# Shaping a minibinder against an ABM domain-containing protein

A methionine on a helix of the target, an ABM domain-containing protein from Gammaproteobacteria, lay amid the side chains of a 74-residue minibinder. Around it, the site offered further nonpolar residues and a border of charged ones.

Target sequence: MTTTVIELVTYNLKAGISAEQLKAVHPQVNDFLMAQDGFMYRSLSNDKSGLLYDIVYWRDMASAKKASEAFMASTAGQALCQLTDMDSVTMRHMPVSTEAMICSSSSESSEPALI

Starting binder: SDEEADRILEKAVEKENPYYFGAYMMPHMTAPDGEEELERNRERARRLYEKTGSETAESIYNIAETMLAVVRAQ

Backbone model:
Amino acid sequence: MTTTVIELVTYNLKAGISAEQLKAVHPQVNDFLMAQDGFMYRSLSNDKSGLLYDIVYWRDMASAKKASEAFMASTAGQALCQLTDMDSVTMRHMPVSTEAMICSSSSESSEPALI
Amino acid sequence: SDEEADRILEKAVEKENPYYFGAYMMPHMTAPDGEEELERNRERARRLYEKTGSETAESIYNIAETMLAVVRAQ
Repeated sequence: MTTTVIELVTYNLKAGISAEQLKAVHPQVNDFLMAQDGFMYRSLSNDKSGLLYDIVYWRDMASAKKASEAFMASTAGQALCQLTDMDSVTMRHMPVSTEAMICSSSSESSEPALI
Repeated sequence: SDEEADRILEKAVEKENPYYFGAYMMPHMTAPDGEEELERNRERARRLYEKTGSETAESIYNIAETMLAVVRAQ
């Protein structure tokens, strides 16, 4: 039995780093995370101040911990950390009490109009 | 230096942020003597964990272990 865990990381970019530089690393960070055991979902967003909110859902705490440790040793982790003001980083893990999601149908291929 | 590494490690524990020290170790993964630096930093984290029980120190130890495994596999 497992409990889904949210990993919430907040951080600022280093002074002088552009939005384009950050955008350039999104694919490799997403690819790294999607390859990790227990990965469920990620979003990266920002508030009005520009503080980034990196939110990842994991199947359990063990998966989150293993992925976090591997990330710091990975090329993707190095690329993101080079852009990040590491002094600003906060991280916490929160067990999920409830979730609701509109499920994207895997039956998009079962539609009557596949012609 | 040993003194700089100890200061950064203590700061990472104070912040409860293992990534702060992880970022300090990242250059070691490609440096000529980096494997030795990673081993020293792993030992620093081990000693701090043994002394304090800090989960941050434990995480830093595991990061250093993972970095070493990657470096040694190359």

Every structure and outcome here reflects a computational prediction of the interface, not a laboratory measurement.

That methionine, target M72, was met by Y19 and M26 from binder helix 2 and by I63 and M67 from helix 4. At the edges, binder K11 and K15 formed salt bridges with target D87, and binder E58 paired with target K65. Each step altered the reference, meaning the best design up to that point. All changes were made in the binder.

## Step 1. M67→L

M67→L gave a far poorer predicted binder. Methionine had rested against target M72 and A73, whereas leucine reached only A73, suggesting that a shorter, branched chain fitted less well. The binder also lost its salt bridges to target D87 and the contact between its M29 and target A73. The starting design remained the reference.

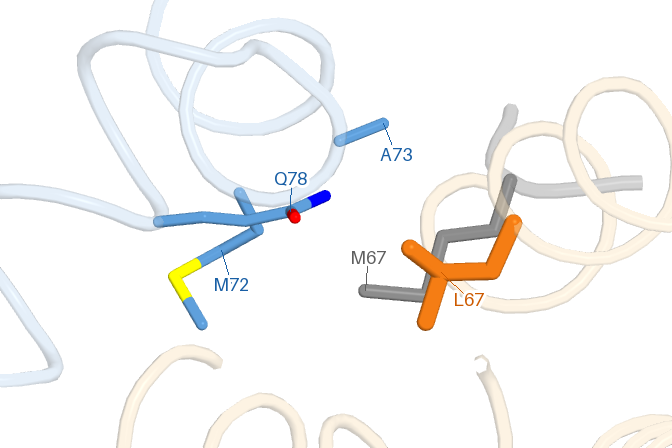
M67→L near target M72, A73 and Q78, with the old side chain gray, the new one orange and target residues blue. In every panel, a dashed line is a polar contact in that particular model; a bond that most other predictions lack is treated as absent in the text.

## Step 2. G22→F

G22→F was computed to be strongly unfavorable. Glycine in helix 2 had only grazed target M72, and phenylalanine lay against both M72 and C81. However, binder K11 and K15 lost their bonds to target D87. Making room for the ring may have shifted the binder, and glycine was retained.

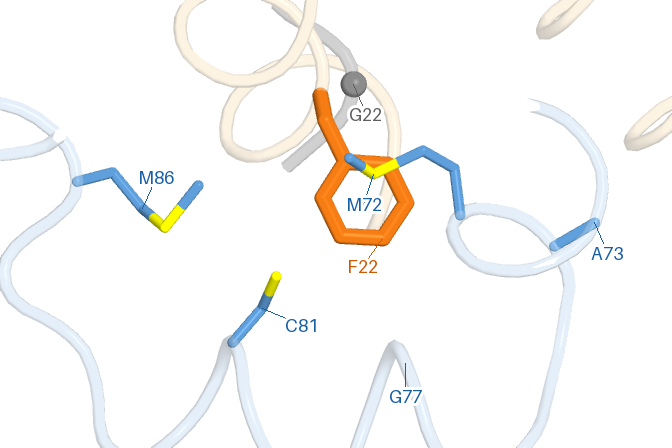
G22→F with target M72, G77, C81 and M86.

## Step 3. I63→W

The predicted effect of I63→W was sharply negative. Isoleucine had sat against target E69 and M72. Tryptophan contacted target M72 and A73 and hydrogen-bonded to the M72 backbone, but left E69, while binder K11 lost its salt bridge. The indole was probably too bulky for this position, and the change was dropped.

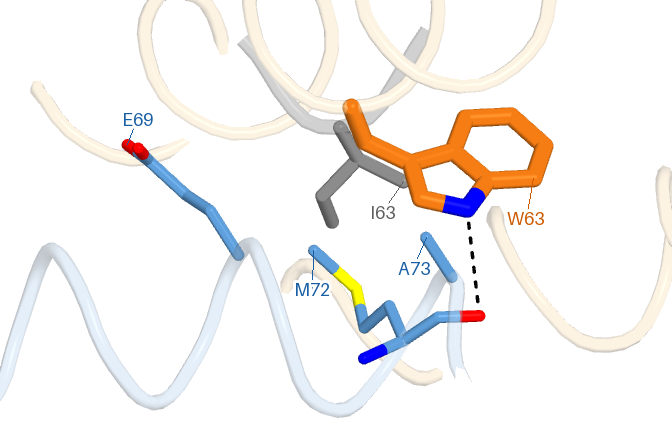
I63→W beside target E69, M72 and A73.

## Step 4. M67→W

M67→W produced a much poorer predicted binder and was discarded. Methionine had covered target M72 and A73, but the variant could not be placed reliably, leaving no new contacts to interpret. Together with step 1, this suggested a need for a slender, flexible chain.

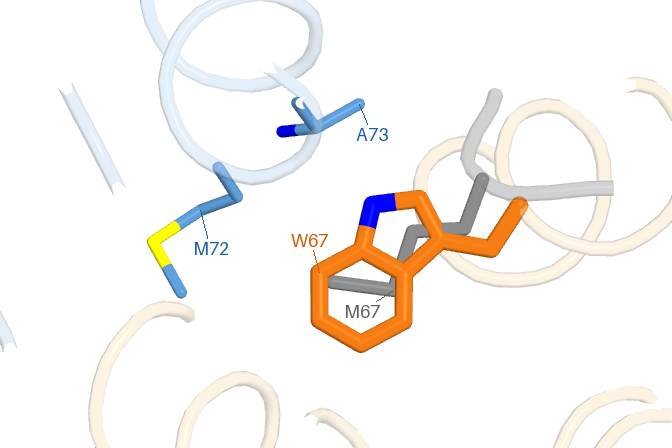
M67→W beside target M72 and A73.

## Step 5. T66→Y

T66→Y was computed to be favorable. Threonine in helix 4 had touched target A73, whereas tyrosine lay against target E69 and A70, and binder S59 also settled against E69. A flat ring can cover an alanine and the hydrocarbon part of a glutamate, which may have outweighed the lost contact between binder P18 and target M91. This design became the reference.

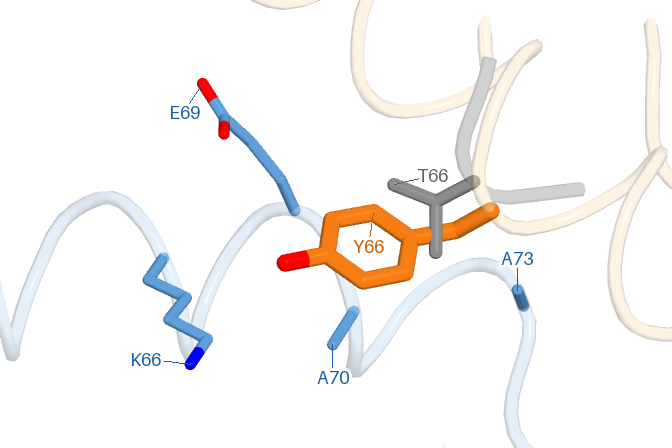
T66→Y with target K66, E69, A70 and A73.

## Step 6. Y66→N

Y66→N left predicted binding about the same. Asparagine gave up the ring's packing against target E69 and A70 but hydrogen-bonded to the E69 backbone. Engaging that turn of the target helix may therefore have mattered more than aromatic character. The reference kept Y66.

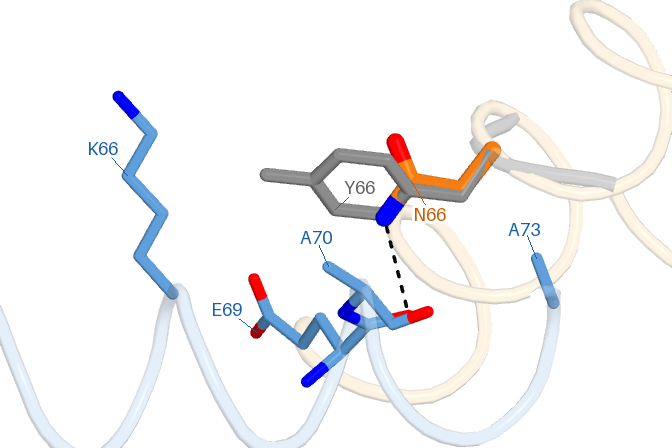
Y66→N with target K66, E69, A70 and A73.

## Step 7. K15→E/E58→Y/S59→Y/V70→R

The predicted effect of K15→E/E58→Y/S59→Y/V70→R was negative. Binder E15 brought a like charge near target D87, and binder Y58 abandoned the salt bridge to target K65. Binder Y59 traded serine's hydrogen bond with target E69 for one with target S68 and broader packing, while binder R70 reached target A73, S74 and T75. Poorer charge pairing may have outweighed the added contacts, although no single change could be blamed. None was kept.

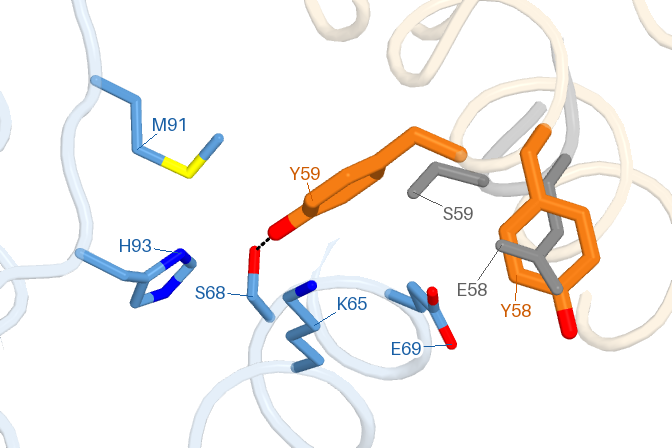
S59→Y and E58→Y near target K65, S68, E69 and M91.

## Step 8. M29→W

With M29→W, the design was a far poorer predicted binder. Methionine in helix 2 had leaned on target A73, but tryptophan merely brushed A73 and Q78. Despite its size, the rigid ring apparently could not follow the surface as closely. M29 stayed.

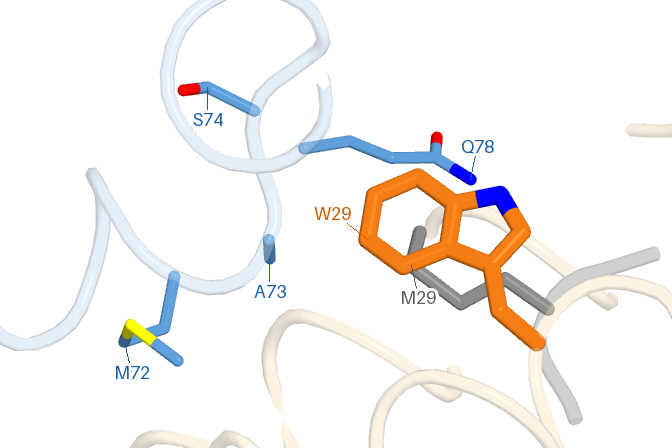
M29→W near target M72, A73, S74 and Q78.

## Step 9. Y66→W

Y66→W was computed to be roughly neutral. Tryptophan preserved the packing against target E69 and A70 and extended it to target K66. The extra reach seemed to add little once E69 was engaged, so the reference was unchanged.

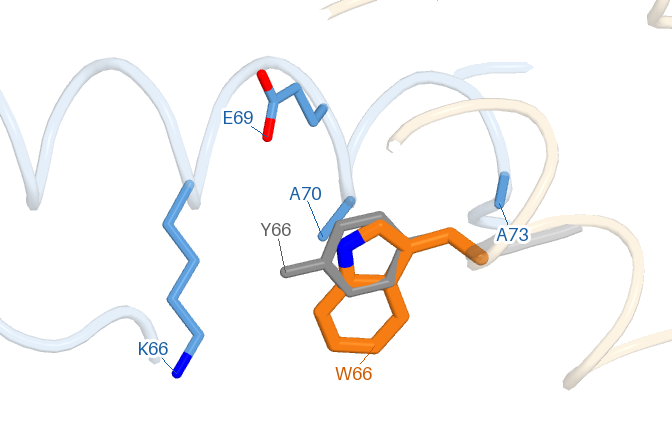
Y66→W with target K66, E69, A70 and A73.

## Step 10. K11→Y/Y20→G/M26→V/E58→K

K11→Y/Y20→G/M26→V/E58→K had a large negative predicted effect. Binder positions 11 and 58 lost their salt bridges to target D87 and K65, respectively, and glycine removed the ring that had rested on D87. Where binder M26 had spanned target M72, Q78 and C81, valine touched only Q78. Charge pairing and packing were lost together, so their costs could not be separated. The set was rejected.

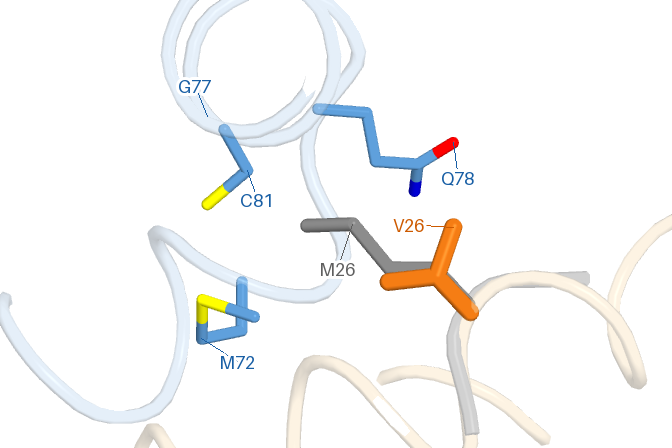
M26→V with target M72, G77, Q78 and C81.

## Step 11. Y19→I

Y19→I gave a better predicted binder. Tyrosine in helix 2 had contacted target S68, M72 and M91 and hydrogen-bonded to the S68 backbone. Isoleucine nestled against target M72 and V89, and binder P18 regained target M91. A compact aliphatic group apparently suited this nonpolar patch well enough to offset the lost hydrogen bond. I19 joined Y66 in the reference.

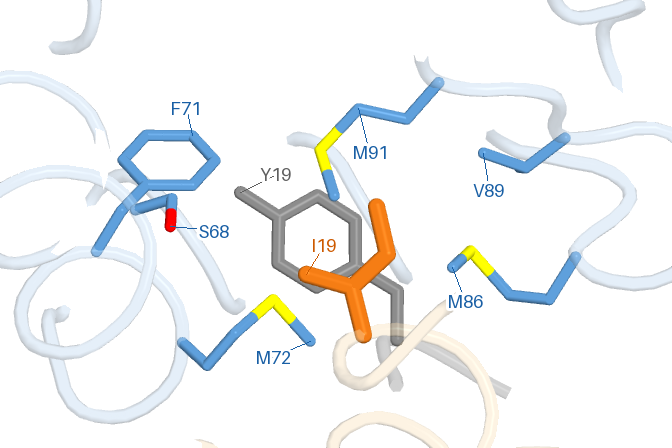
Y19→I among target S68, M72, V89 and M91.

## Step 12. A23→M

A23→M was computed to be highly unfavorable. Alanine in helix 2 had touched target M86, and with methionine the complex had no dependable arrangement. Contacts thus could not explain the result, and the reference kept A23.

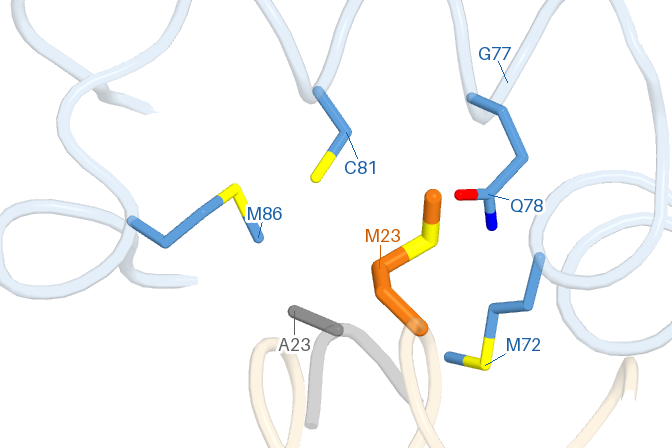
A23→M near target M72, Q78, C81 and M86.

## Step 13. F21→Y

F21→Y made no appreciable difference to predicted binding. Neither ring held a consistent contact with the target from this helix 2 position, so the added hydroxyl presumably had no partner there. The change was not adopted.

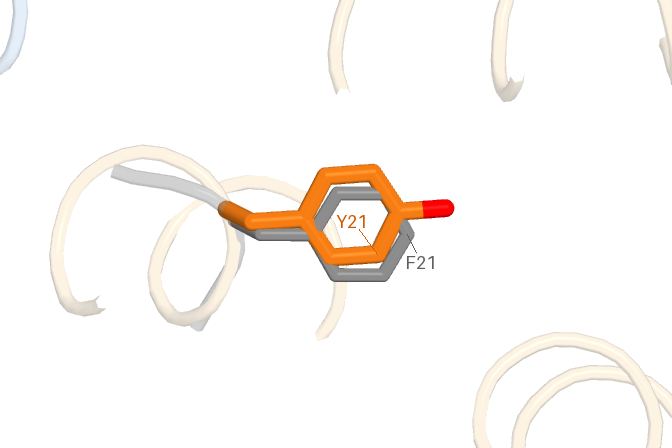
F21→Y, with no target residue close enough to be drawn.

## Step 14. S59→Y

The predicted effect of S59→Y alone was strongly negative. Tyrosine spread across target K65, S68, E69 and M91 and hydrogen-bonded to S68, but serine's hydrogen bond to E69 disappeared, as in step 7. A small polar residue probably allowed helix 4 to sit more comfortably against the target. S59 was retained.

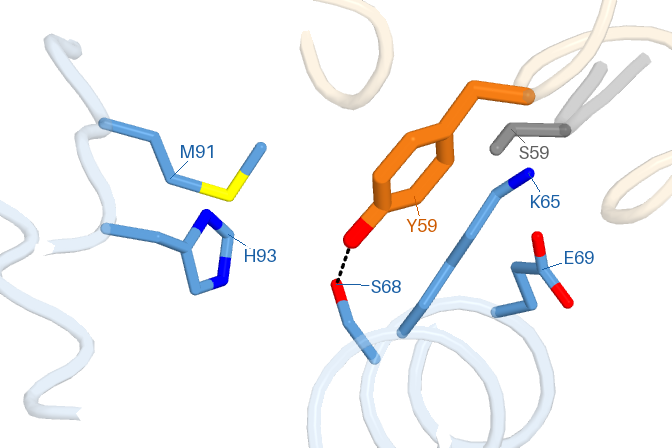
S59→Y with target K65, S68, E69 and M91.

## Step 15. I63→W

I63→W, now alongside I19 and Y66, again yielded a far poorer predicted binder. Isoleucine's packing against target E69 and M72 gave way to a complex that could not be modelled with confidence. Similar outcomes in two backgrounds supported the inference that space was limited, and I63 stayed.

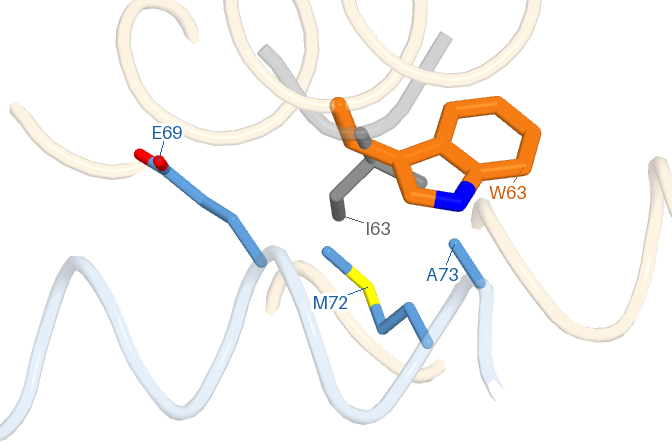
I63→W near target E69, M72 and A73.

## Step 16. M26→H/M29→W/I63→W/Y66→W

M26→H/M29→W/I63→W/Y66→W was computed to be very unfavorable. The original side chains had covered a stretch from target E69 to C81, but the variant's placement was too uncertain to assign contacts. M29→W and I63→W had each been costly alone and were plausible causes, while the histidine's effect remained unknown. The reference stood.

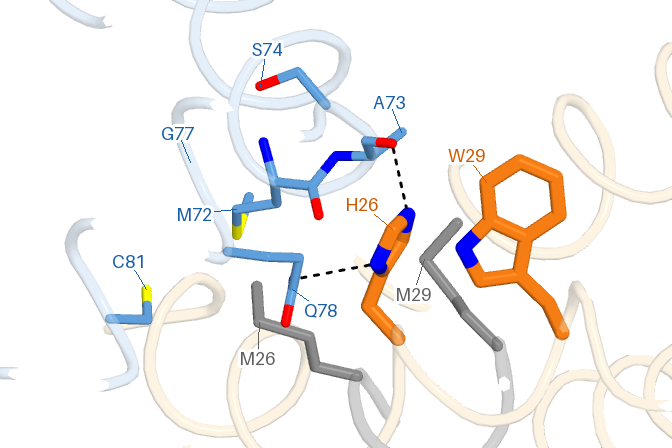
M26→H and M29→W near target M72, A73, Q78 and C81.

## Step 17. Y20→R

Y20→R gave a comparable predicted binder. In the reference, tyrosine only skimmed target M86 and D87, whereas arginine pressed against both and formed a salt bridge with D87. Such pairs can yield little net gain because both charges must shed water, which may have applied here. Y20 was kept.

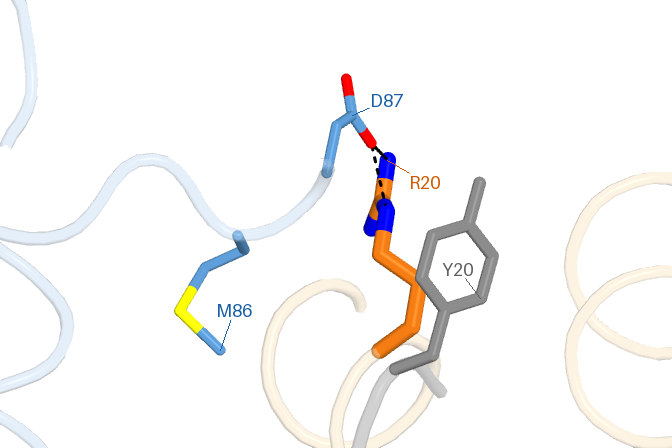
Y20→R beside target M86 and D87.

## Step 18. N62→R

For N62→R, the predicted effect was negligible. Arginine replaced asparagine's hydrogen bond to target E69 with a salt bridge and maintained the packing, but binder E58 lost its pairing with target K65. Gain and loss may have cancelled, and N62 remained.

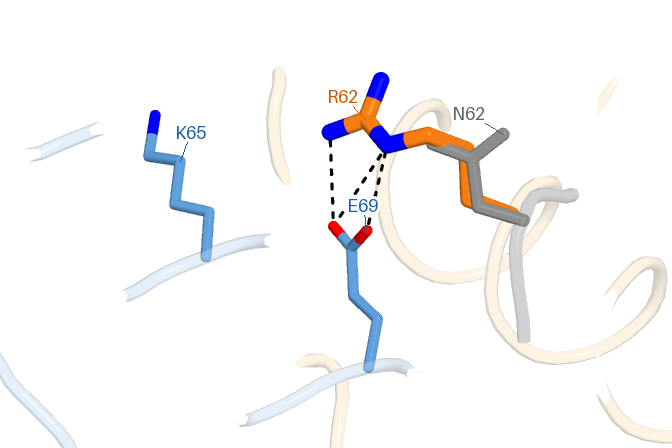
N62→R beside target K65 and E69.

## Step 19. A23→M/H28→F/E39→L/E58→D

A23→M/H28→F/E39→L/E58→D had a positive predicted effect and became the reference. Where alanine had touched only target M86, methionine lay among target C81, T84, M86 and V89, a largely nonpolar setting suited to its flexible chain. Binder D58 preserved the salt bridge to target K65, although it lay near the like-charged target E69. Binder E55 now also paired with K65, and binder Y20 rested on target M86. Binder positions 28 and 39 had no stable target contact before or after.

Because A23→M alone had been highly unfavorable in the same reference, it could not take sole credit. The accompanying changes may have helped accommodate it, but the contacts did not show how.

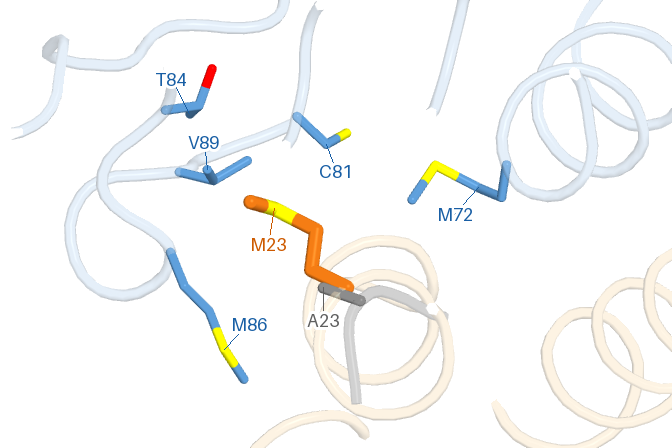
A23→M among target M72, C81, T84, M86 and V89.

## The final design

The best design carried Y19→I/A23→M/H28→F/E39→L/E58→D/T66→Y. It was a far better predicted binder than the starting design, with a confidently modelled interface.

Final binder: SDEEADRILEKAVEKENPIYFGMYMMPFMTAPDGEEELLRNRERARRLYEKTGSETADSIYNIAEYMLAVVRAQ

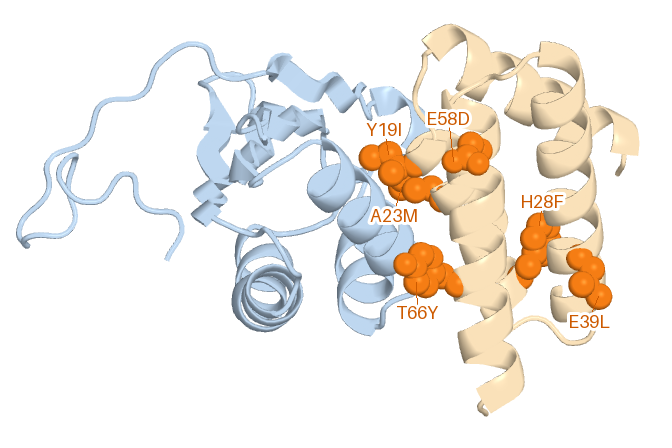
The whole final complex, with the target pale blue, the binder pale orange and side chains that differ from the start as orange spheres.

## What this target wants from a binder

The predictions favored aliphatic side chains around target M72 and A73: isoleucine at binder positions 19 and 63, and methionine at 26, 29 and 67. Methionine at 23 extended this core toward target C81 and V89, but was favored only in combination with other changes.

Around target E69, the predictions favored a small hydrogen-bonding residue at binder position 59 and accepted asparagine or arginine at 62. Tyrosine, tryptophan and asparagine served about equally at 66, all reaching E69. Acidic residues at binder positions 55 and 58 complemented target K65.

The features to avoid were large rings at binder positions 22, 29, 59, 63 and 67, and leucine at 67. More tentatively, the predictions also disfavored an acid near target D87 and the removal of several edge salt bridges at once. Bulkier residues often touched more of the target yet gave poorer predicted binders, so fit appeared to matter more than size.